Engineer: An aspartate sits beside exposed isoleucines on a helix of our target, adenylate kinase from Bacillota.

The target sequence: MQRIIVIGCPGSGKSTFSKILHDITKIHLVHLDRLYWNDDGTTVDQRVFMEKLKKEIKKAQWIIDGNYSSTMEFRMKYCDTIFFLDYPLDICLEGINLRKGKQRSDLPYIEATEKEDEKFINYIKKYDVESRPKTISLLKKYSDKKIIIFKNRNEATNFLKDLLNKQSKNSR

The starting minibinder: QESEDEEEERAEMRRRLERKLKKLIAMADGDDETRENIRMIRELLRDGELELAEIVIELLERRIQ

Folding the sequences together gives this model.
Amino acid sequence: MQRIIVIGCPGSGKSTFSKILHDITKIHLVHLDRLYWNDDGTTVDQRVFMEKLKKEIKKAQWIIDGNYSSTMEFRMKYCDTIFFLDYPLDICLEGINLRKGKQRSDLPYIEATEKEDEKFINYIKKYDVESRPKTISLLKKYSDKKIIIFKNRNEATNFLKDLLNKQSKNSR
Amino acid sequence: QESEDEEEERAEMRRRLERKLKKLIAMADGDDETRENIRMIRELLRDGELELAEIVIELLERRIQ
């Protein structure tokens, strides 16, 4: 695997998976959010975003994470491997609840937390209804690519463990 | 009951990983990649992603060794 895309539901941990994959493989990692968002919270226009993306795709090796459905097919044309973090809605939402339980020391505002949860829940629900079906359709169209689908967090973690263990079998 | 046992097991795993991280920090050079790995491990531990933190700890161990 040389040219890799990482896609999946919001809250699935795409960025974390991609960073660890980069650390194991040493393949250059590009976060689409870093191509699209400026430091001041503004966005680049679509033409500039596409120009930046094209420059990265011309390289021999890359990991590109993010959905950005308007450019997803373009990335699929040039990739050799697709990681799809395809978690059920309840698993994506479970991560929010577990993080709050582990992060309680610095988040005393229940009302603020509830508002963030509601926004994030609605975002995940919208992804499930609108974005996921389009992603599935594209995966069928590009079924000649190496497609690796994870149905839960453990499958993704176990893949990374196995990949790391394959490297540890180097002889001395 | 079952949930309480799982919490205790995870707390023990967290403590073990934190001890490993402290040893690695003491042995590590100050290069950018090592600092980024340490930052990532701390974030993963804080977020309760103990299995992922263990993977990054092992990667850092291999690089230092």

Analyst: Every structure and outcome here is computed, not measured. That aspartate is Asp23, and the binder's second and third helices lie across its helix and a neighboring one. Replacements are always in the binder, and the residues they touch are the target's. Each step modifies the incumbent, the best design so far.

Engineer: Take Glu51 to Ala, Ile55 to Thr, Leu59 to Met and Arg62 to Gln. Glu51 grazes Thr157 and Lys161; Ile55 rests on Leu160 and Lys161, and Leu59 on Asp23, Ile24 and Leu164; Arg62 hydrogen-bonds to Leu164's backbone. Is binding lower or higher?

Analyst: Predicted far lower, with no reliable pose. Losing hydrophobic coverage may contribute. The starting design stays.

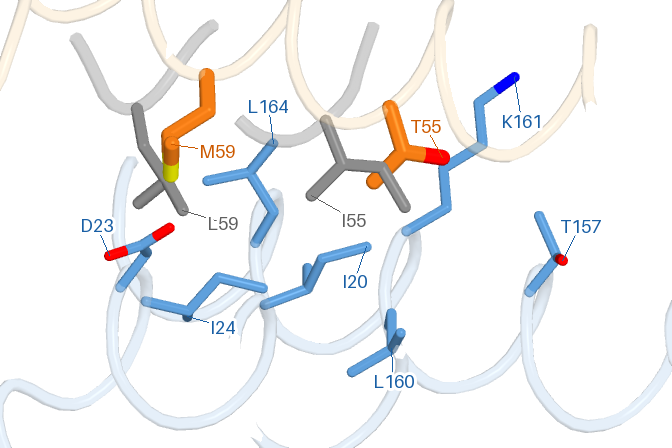
Leu59 to Met and Ile55 to Thr near target Ile24, Leu160 and Leu164, with old side chains gray, new ones orange and the target blue. The close-ups each come from a single predicted structure, whose polar contacts are dashed; some don't hold up in repeat predictions, and the text doesn't count them.

Engineer: Lys20 to Arg, Met40 to Arg and Arg46 to Ala? Only Met40 makes steady contact, with Thr16, Lys19 and Ile20. Is the complex more or less stable?

Analyst: Less stable in the model, so the incumbent stands. Arg40 forms a salt bridge with Asp23, but the hydrophobic packing goes, as does binder Asn37's hydrogen bond to Asp23.

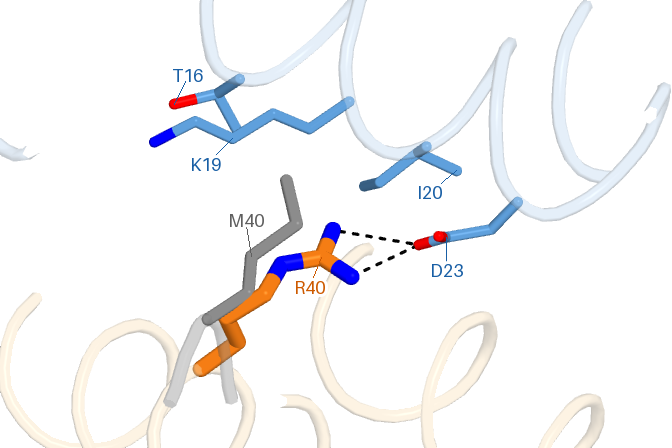
Met40 to Arg near target Lys19, Ile20 and Asp23.

Engineer: Thr34 to Ser with Arg46 to Ala, neither in steady contact beforehand. Tighter or looser?

Analyst: Predicted tighter, and both carry forward. Ala46 meets Lys102. Binder Glu33 loses its Lys26 salt bridge but also its proximity to Asp23, perhaps easing repulsion.

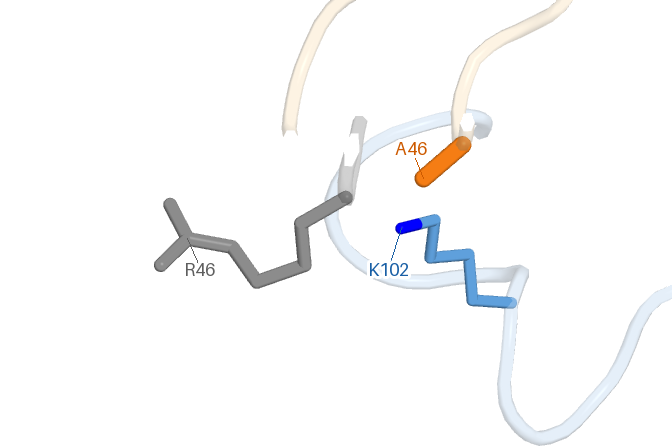
Arg46 to Ala near target Lys102.

Engineer: Now Glu36 to Ala, Asn37 to Leu, Met40 to Arg and Gly48 to Asn. Glu36 brushes Lys19, Asn37 hydrogen-bonds to Asp23, Met40 covers Lys19 and Ile20, and Gly48 sits apart in a loop. Is association disrupted?

Analyst: No, the model has it promoted, making this the incumbent. Leu37 lies against Asp23, while Arg40 pairs with that carboxylate and rests on Lys19 despite their like charges. Binder Leu44 reaches Ile20, and Glu33 regains Lys26. Arg40 may suit this setting better because Leu44 takes over the packing Met40 supplied.

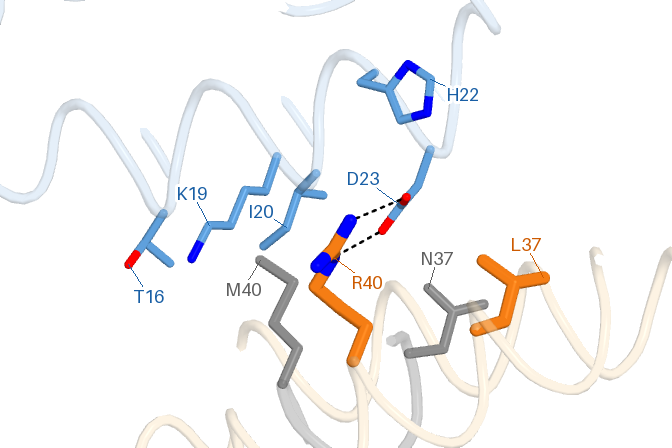
Met40 to Arg and Asn37 to Leu near target Lys19 and Asp23.

Engineer: Suppose we swap Arg40 to Tyr, Ala46 to Leu, Leu59 to Met and Arg62 to Gln. Arg40 pairs with Asp23, Ala46 skims Lys102, and the others touch Leu164. An upgrade?

Analyst: No, a large predicted downgrade, with no dependable placement. Removing the salt bridge and Arg62's backbone bond could both matter.

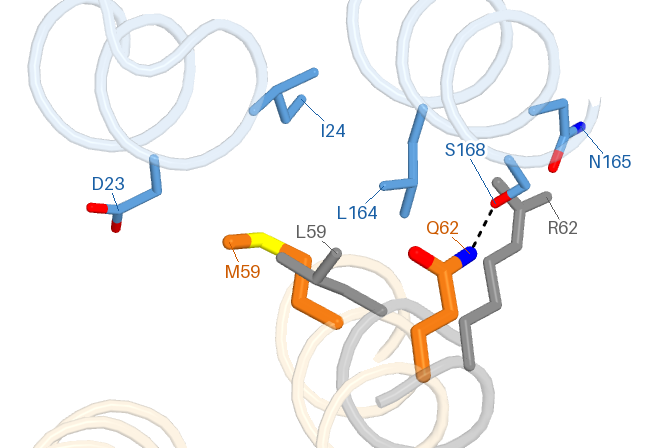
Leu59 to Met and Arg62 to Gln near target Ile24 and Leu164.

Engineer: What about Arg40 to Tyr, Leu52 to Phe, Ile55 to Lys and Leu59 to Ala? Arg40 holds Asp23, Leu52 touches Ile20 and Thr157, Ile55 covers Leu160, and Leu59 covers Ile24. Lower or higher binding?

Analyst: Much lower by prediction, and the pose is uncertain. Lysine brings charge to a greasy patch, and alanine probably leaves a hole.

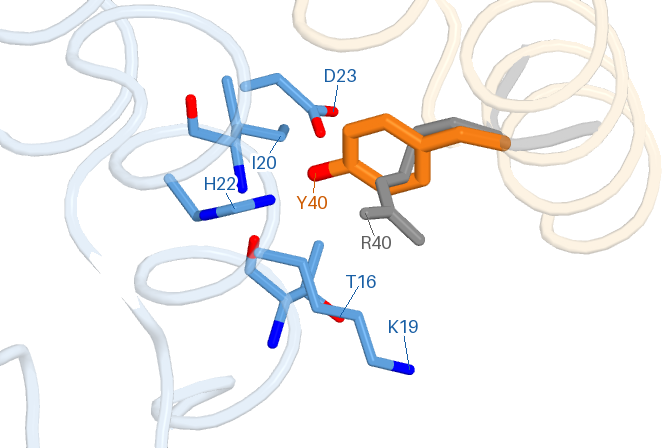
Arg40 to Tyr, overlaid on the incumbent's pose, near target Lys19 and Asp23.

Engineer: Leu44 to Glu, Ile55 to Thr, Glu58 to Asp and Arg62 to His? Leu44 contacts Ile20, Ile55 contacts Leu160, and the others lean on Leu164. More or less stable?

Analyst: Far less stable as computed, with no convincing arrangement. A carboxylate beside Ile20 would be costly to bury, and shorter side chains may uncover Leu164.

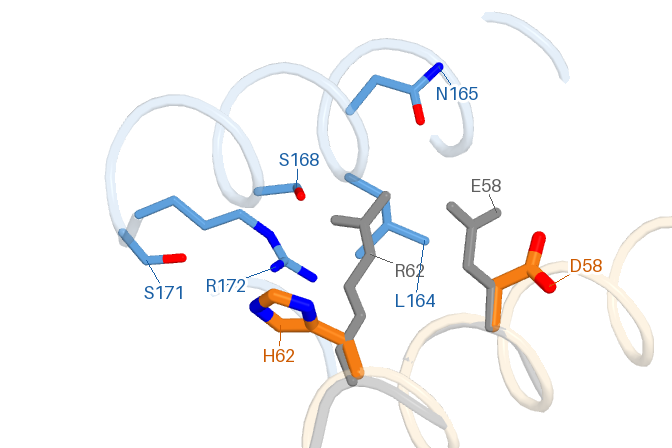
Arg62 to His and Glu58 to Asp, overlaid on the incumbent's pose, near target Leu164.

Engineer: Binder Arg19 to Ala, Asp29 to Pro in a loop, and Leu60 to Phe. None steadily touches the target. Tighter or looser?

Analyst: Tighter in the model, giving a new incumbent. The new residues make no steady contact either, but binder Arg63 now hydrogen-bonds to the backbone of Asp23 and Ile24, and Arg40 nestles against Asp23. The effect looks indirect, perhaps through how the binder's helices settle.

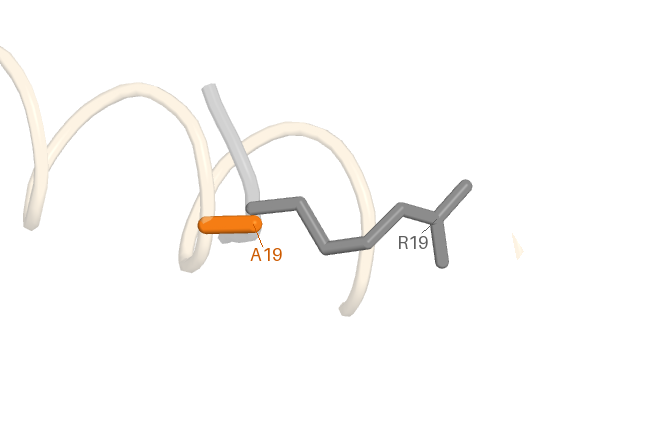
Arg19 to Ala, with no target residue close enough to draw.

Engineer: Leu52 to Lys, Ile55 to Asp, Leu59 to Tyr and Arg62 to Trp. The aliphatic residues cover Ile20, Leu160 and Ile24; Arg62 hydrogen-bonds to Leu164, Asn165 and Ser168. Is association disrupted?

Analyst: Yes, severely in the prediction, which finds no trustworthy pose. Charges and bulky rings probably fit this nonpolar strip poorly.

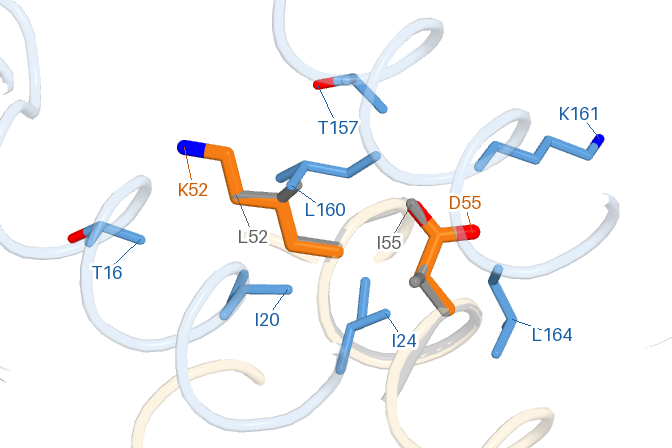
Leu52 to Lys and Ile55 to Asp, overlaid on the incumbent's pose, near target Ile20 and Leu160.

Engineer: Would Glu33 to Tyr, Leu52 to Met, Glu58 to Asp and Arg62 to Met be an upgrade? Glu33 pairs with Lys26, Leu52 touches Ile20 and Thr157, and the others meet Leu164.

Analyst: No, a predicted downgrade. Tyr33 rests on Lys26 and bonds to Asp23's backbone, and Met52 also reaches Leu160. But Asp58 hardly meets Leu164, and Met62 only packs. Losing the salt bridge and the hydrogen bonds of binder Arg62 and Arg63 may outweigh the gains.

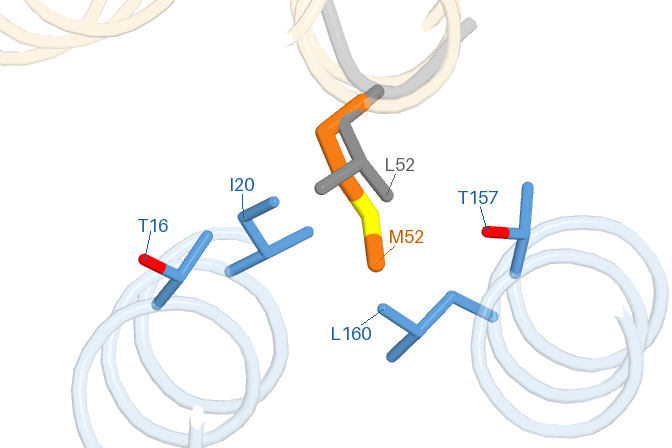
Leu52 to Met near target Ile20, Thr157 and Leu160.

Engineer: Leu37 to Tyr and Leu52 to Lys, where the leucines lie against Asp23 and Ile20 respectively. Lower or higher binding?

Analyst: Predicted far lower, without a settled pose. Either crowding at Asp23 or charge beside Ile20 could be responsible.

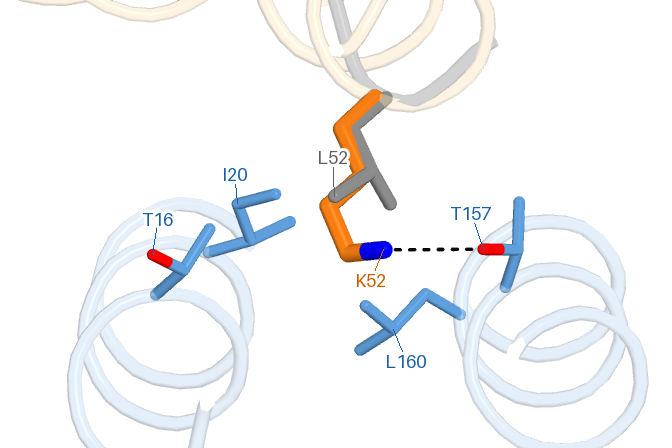
Leu52 to Lys near target Ile20 and Thr157.

Engineer: Glu2 to Met, Arg40 to Asn, Leu59 to Ile and Arg63 to Lys? Glu2 has no steady partner, Arg40 pairs with Asp23, Leu59 covers Ile24 and Leu164, and Arg63 bonds to the target backbone. More or less stable?

Analyst: Much less stable in the model. Ile59 keeps the same neighbors, but Asn40 offers Asp23 only a hydrogen bond, Lys63 loses steady contact, and binder Leu44 leaves Ile20. Charge alone may not substitute for arginine's reach and hydrogen bonding.

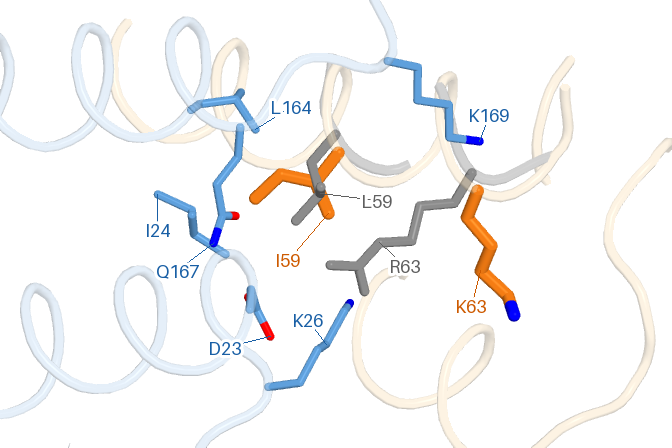
Leu59 to Ile and Arg63 to Lys near target Asp23, Ile24 and Leu164.

Engineer: Leu44 to Phe, Glu58 to Asp and Leu59 to Met. Leu44 touches Ile20, and the others touch Leu164. Tighter or looser?

Analyst: Far looser by prediction, with no credible pose. These replacements largely preserve chemistry, so shape may matter.

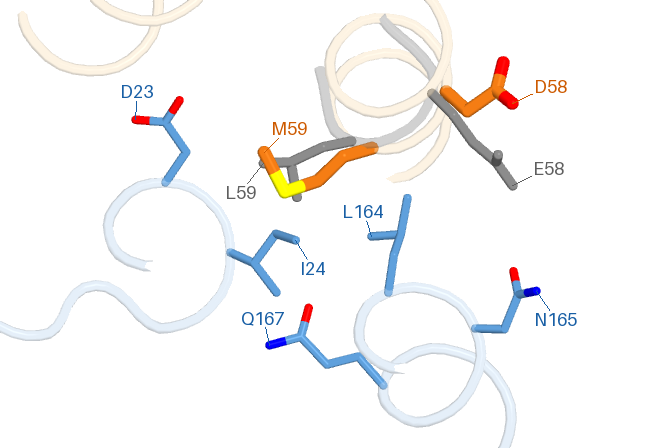
Leu59 to Met and Glu58 to Asp, overlaid on the incumbent's pose, near target Ile24 and Leu164.

Engineer: Do Glu58 to Leu, Arg62 to Tyr and Arg63 to Tyr disrupt association? Glu58 rests on Leu164, and the arginines bond to the backbone at Leu164, Asp23 and Ile24.

Analyst: Yes, heavily in the model, leaving placement unresolved. Tyrosines probably cannot reproduce those arginine bonds.

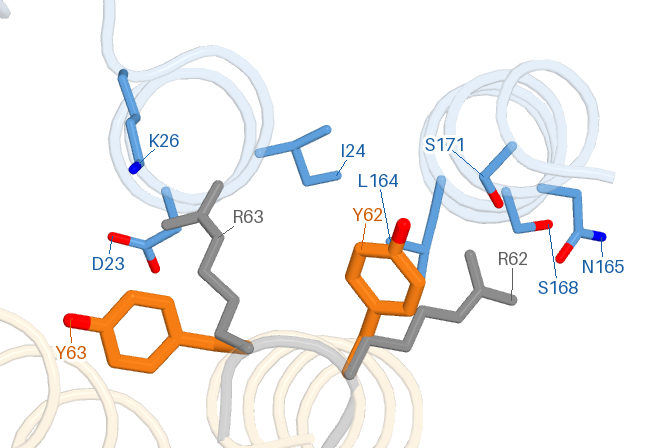
Arg62 to Tyr and Arg63 to Tyr, overlaid on the incumbent's pose, near target Asp23 and Leu164.

Engineer: Suppose Arg40 to Tyr, Ile55 to Glu, Glu58 to Leu and Arg62 to Trp. The originals meet Asp23, Leu160 and, for the latter pair, Leu164. An upgrade?

Analyst: No, a steep predicted downgrade, with no reliable pose. Asp23 would lose its charged partner while a carboxylate faces Leu160, and both may hurt.

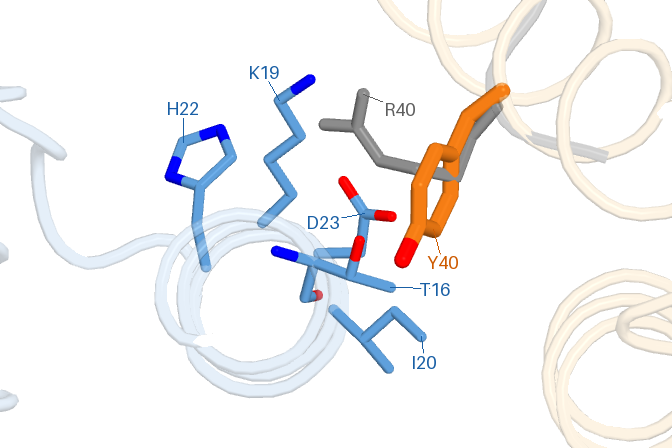
Arg40 to Tyr, overlaid on the incumbent's pose, near target Lys19 and Asp23.

Engineer: Leu52 to Ala and Glu58 to Asp shorten the side chains on Ile20, Thr157 and Leu164. Lower or higher binding?

Analyst: Predicted lower. Ala52 only grazes Thr16 and Ile20, and Asp58 skims Leu164. Binder Leu44 and Ile55 also lose Ile20 and Leu160 respectively, suggesting that these packing contacts support one another.

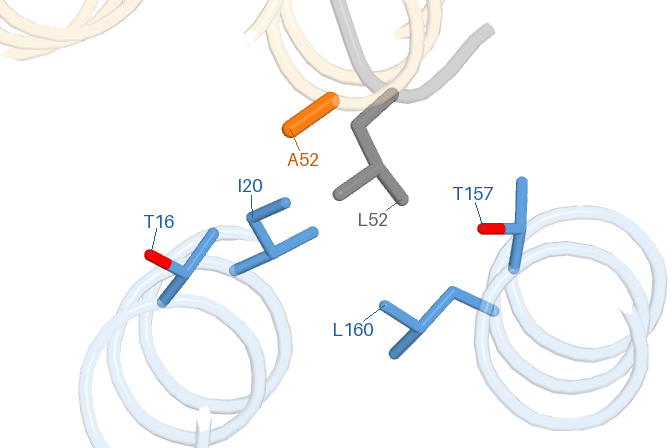
Leu52 to Ala near target Thr16 and Ile20.

Engineer: Leu37 to Met, Arg40 to Glu and Leu52 to Asn? Leu37 and Arg40 engage Asp23; Leu52 covers Ile20 and Thr157. More or less stable?

Analyst: Less stable as computed. Asn52 keeps Ile20 and hydrogen-bonds to Thr157, but Met37 loses steady contact and Glu40 sits near Asp23, which probably repels it. Binder Arg63's backbone bonds also disappear.

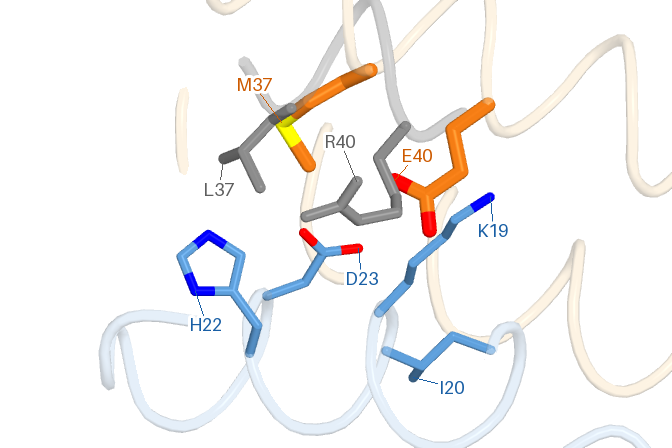
Arg40 to Glu and Leu37 to Met near target Lys19 and Asp23.

Engineer: Glu33 to Gln, Leu52 to Val and Leu59 to Tyr, where the originals meet Lys26, Ile20 and Ile24 respectively. Tighter or looser?

Analyst: Predicted much looser, with no dependable pose. Glutamine cannot form the salt bridge, and tyrosine may crowd the space between Ile24 and Leu164.

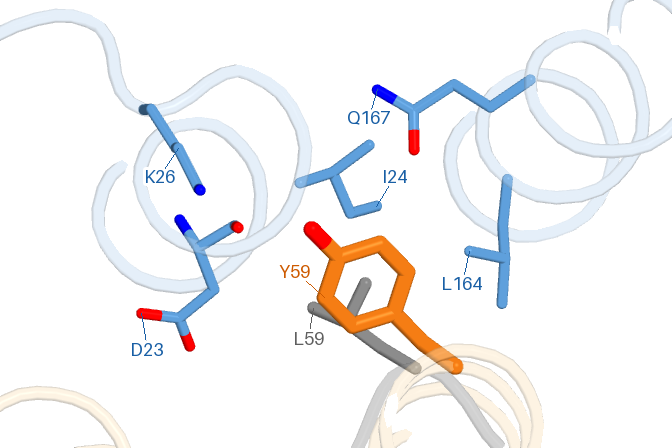
Leu59 to Tyr, overlaid on the incumbent's pose, near target Ile24 and Leu164.

Engineer: Glu33 to Lys and Ile55 to Val? Glu33 pairs with Lys26, and Ile55 rests on Leu160 and Lys161. Is association disrupted?

Analyst: Yes, the model has it weakened. Val55 keeps those neighbors, but Lys33 has no steady partner and binder Arg63 loses its backbone bonds. Charge reversal beside Lys26 is a plausible cause, though it isn't isolated.

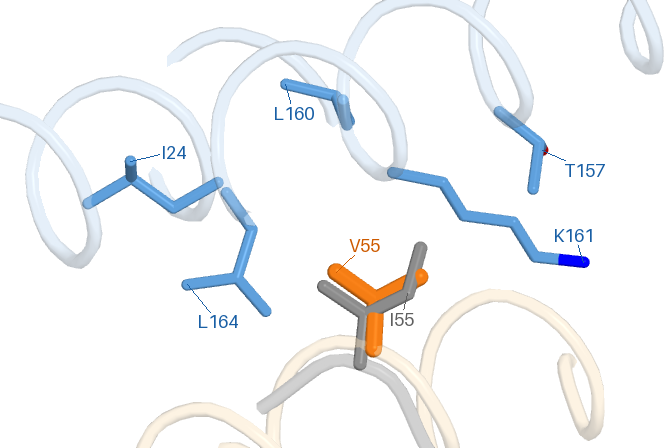
Ile55 to Val near target Leu160 and Lys161.

Engineer: Which design comes out best?

Analyst: The incumbent that gained Ala19, Pro29 and Phe60, having inherited Ser34, Ala46, Ala36, Leu37, Arg40 and Asn48. It is predicted to bind far better than the start, with a confidently modelled interface.

Its sequence: QESEDEEEERAEMRRRLEAKLKKLIAMAPGDDESRALIRRIRELLADNELELAEIVIELFERRIQ

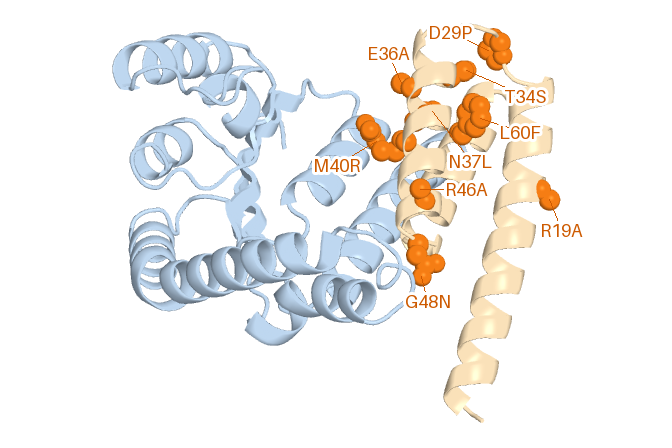
The final complex, target pale blue and binder pale orange, with side chains that differ from the start as orange spheres.

Engineer: What does this target want from a binder?

Analyst: The predictions favor aliphatic side chains along the target's Ile20, Ile24, Leu160 and Leu164, supplied by binder Leu44, Leu52, Ile55, Val56 and Leu59, with Glu58 long enough to reach Leu164. Around that strip, they favor binder Arg40 and Leu37 at Asp23, Glu33 opposite Lys26, and Arg62 and Arg63 bonding to the target backbone. Because replacements come in groups, individual preferences remain inferences. The predictions argue against charges, aromatic bulk or shortened side chains in the strip, reversing either salt bridge, and giving up those arginines.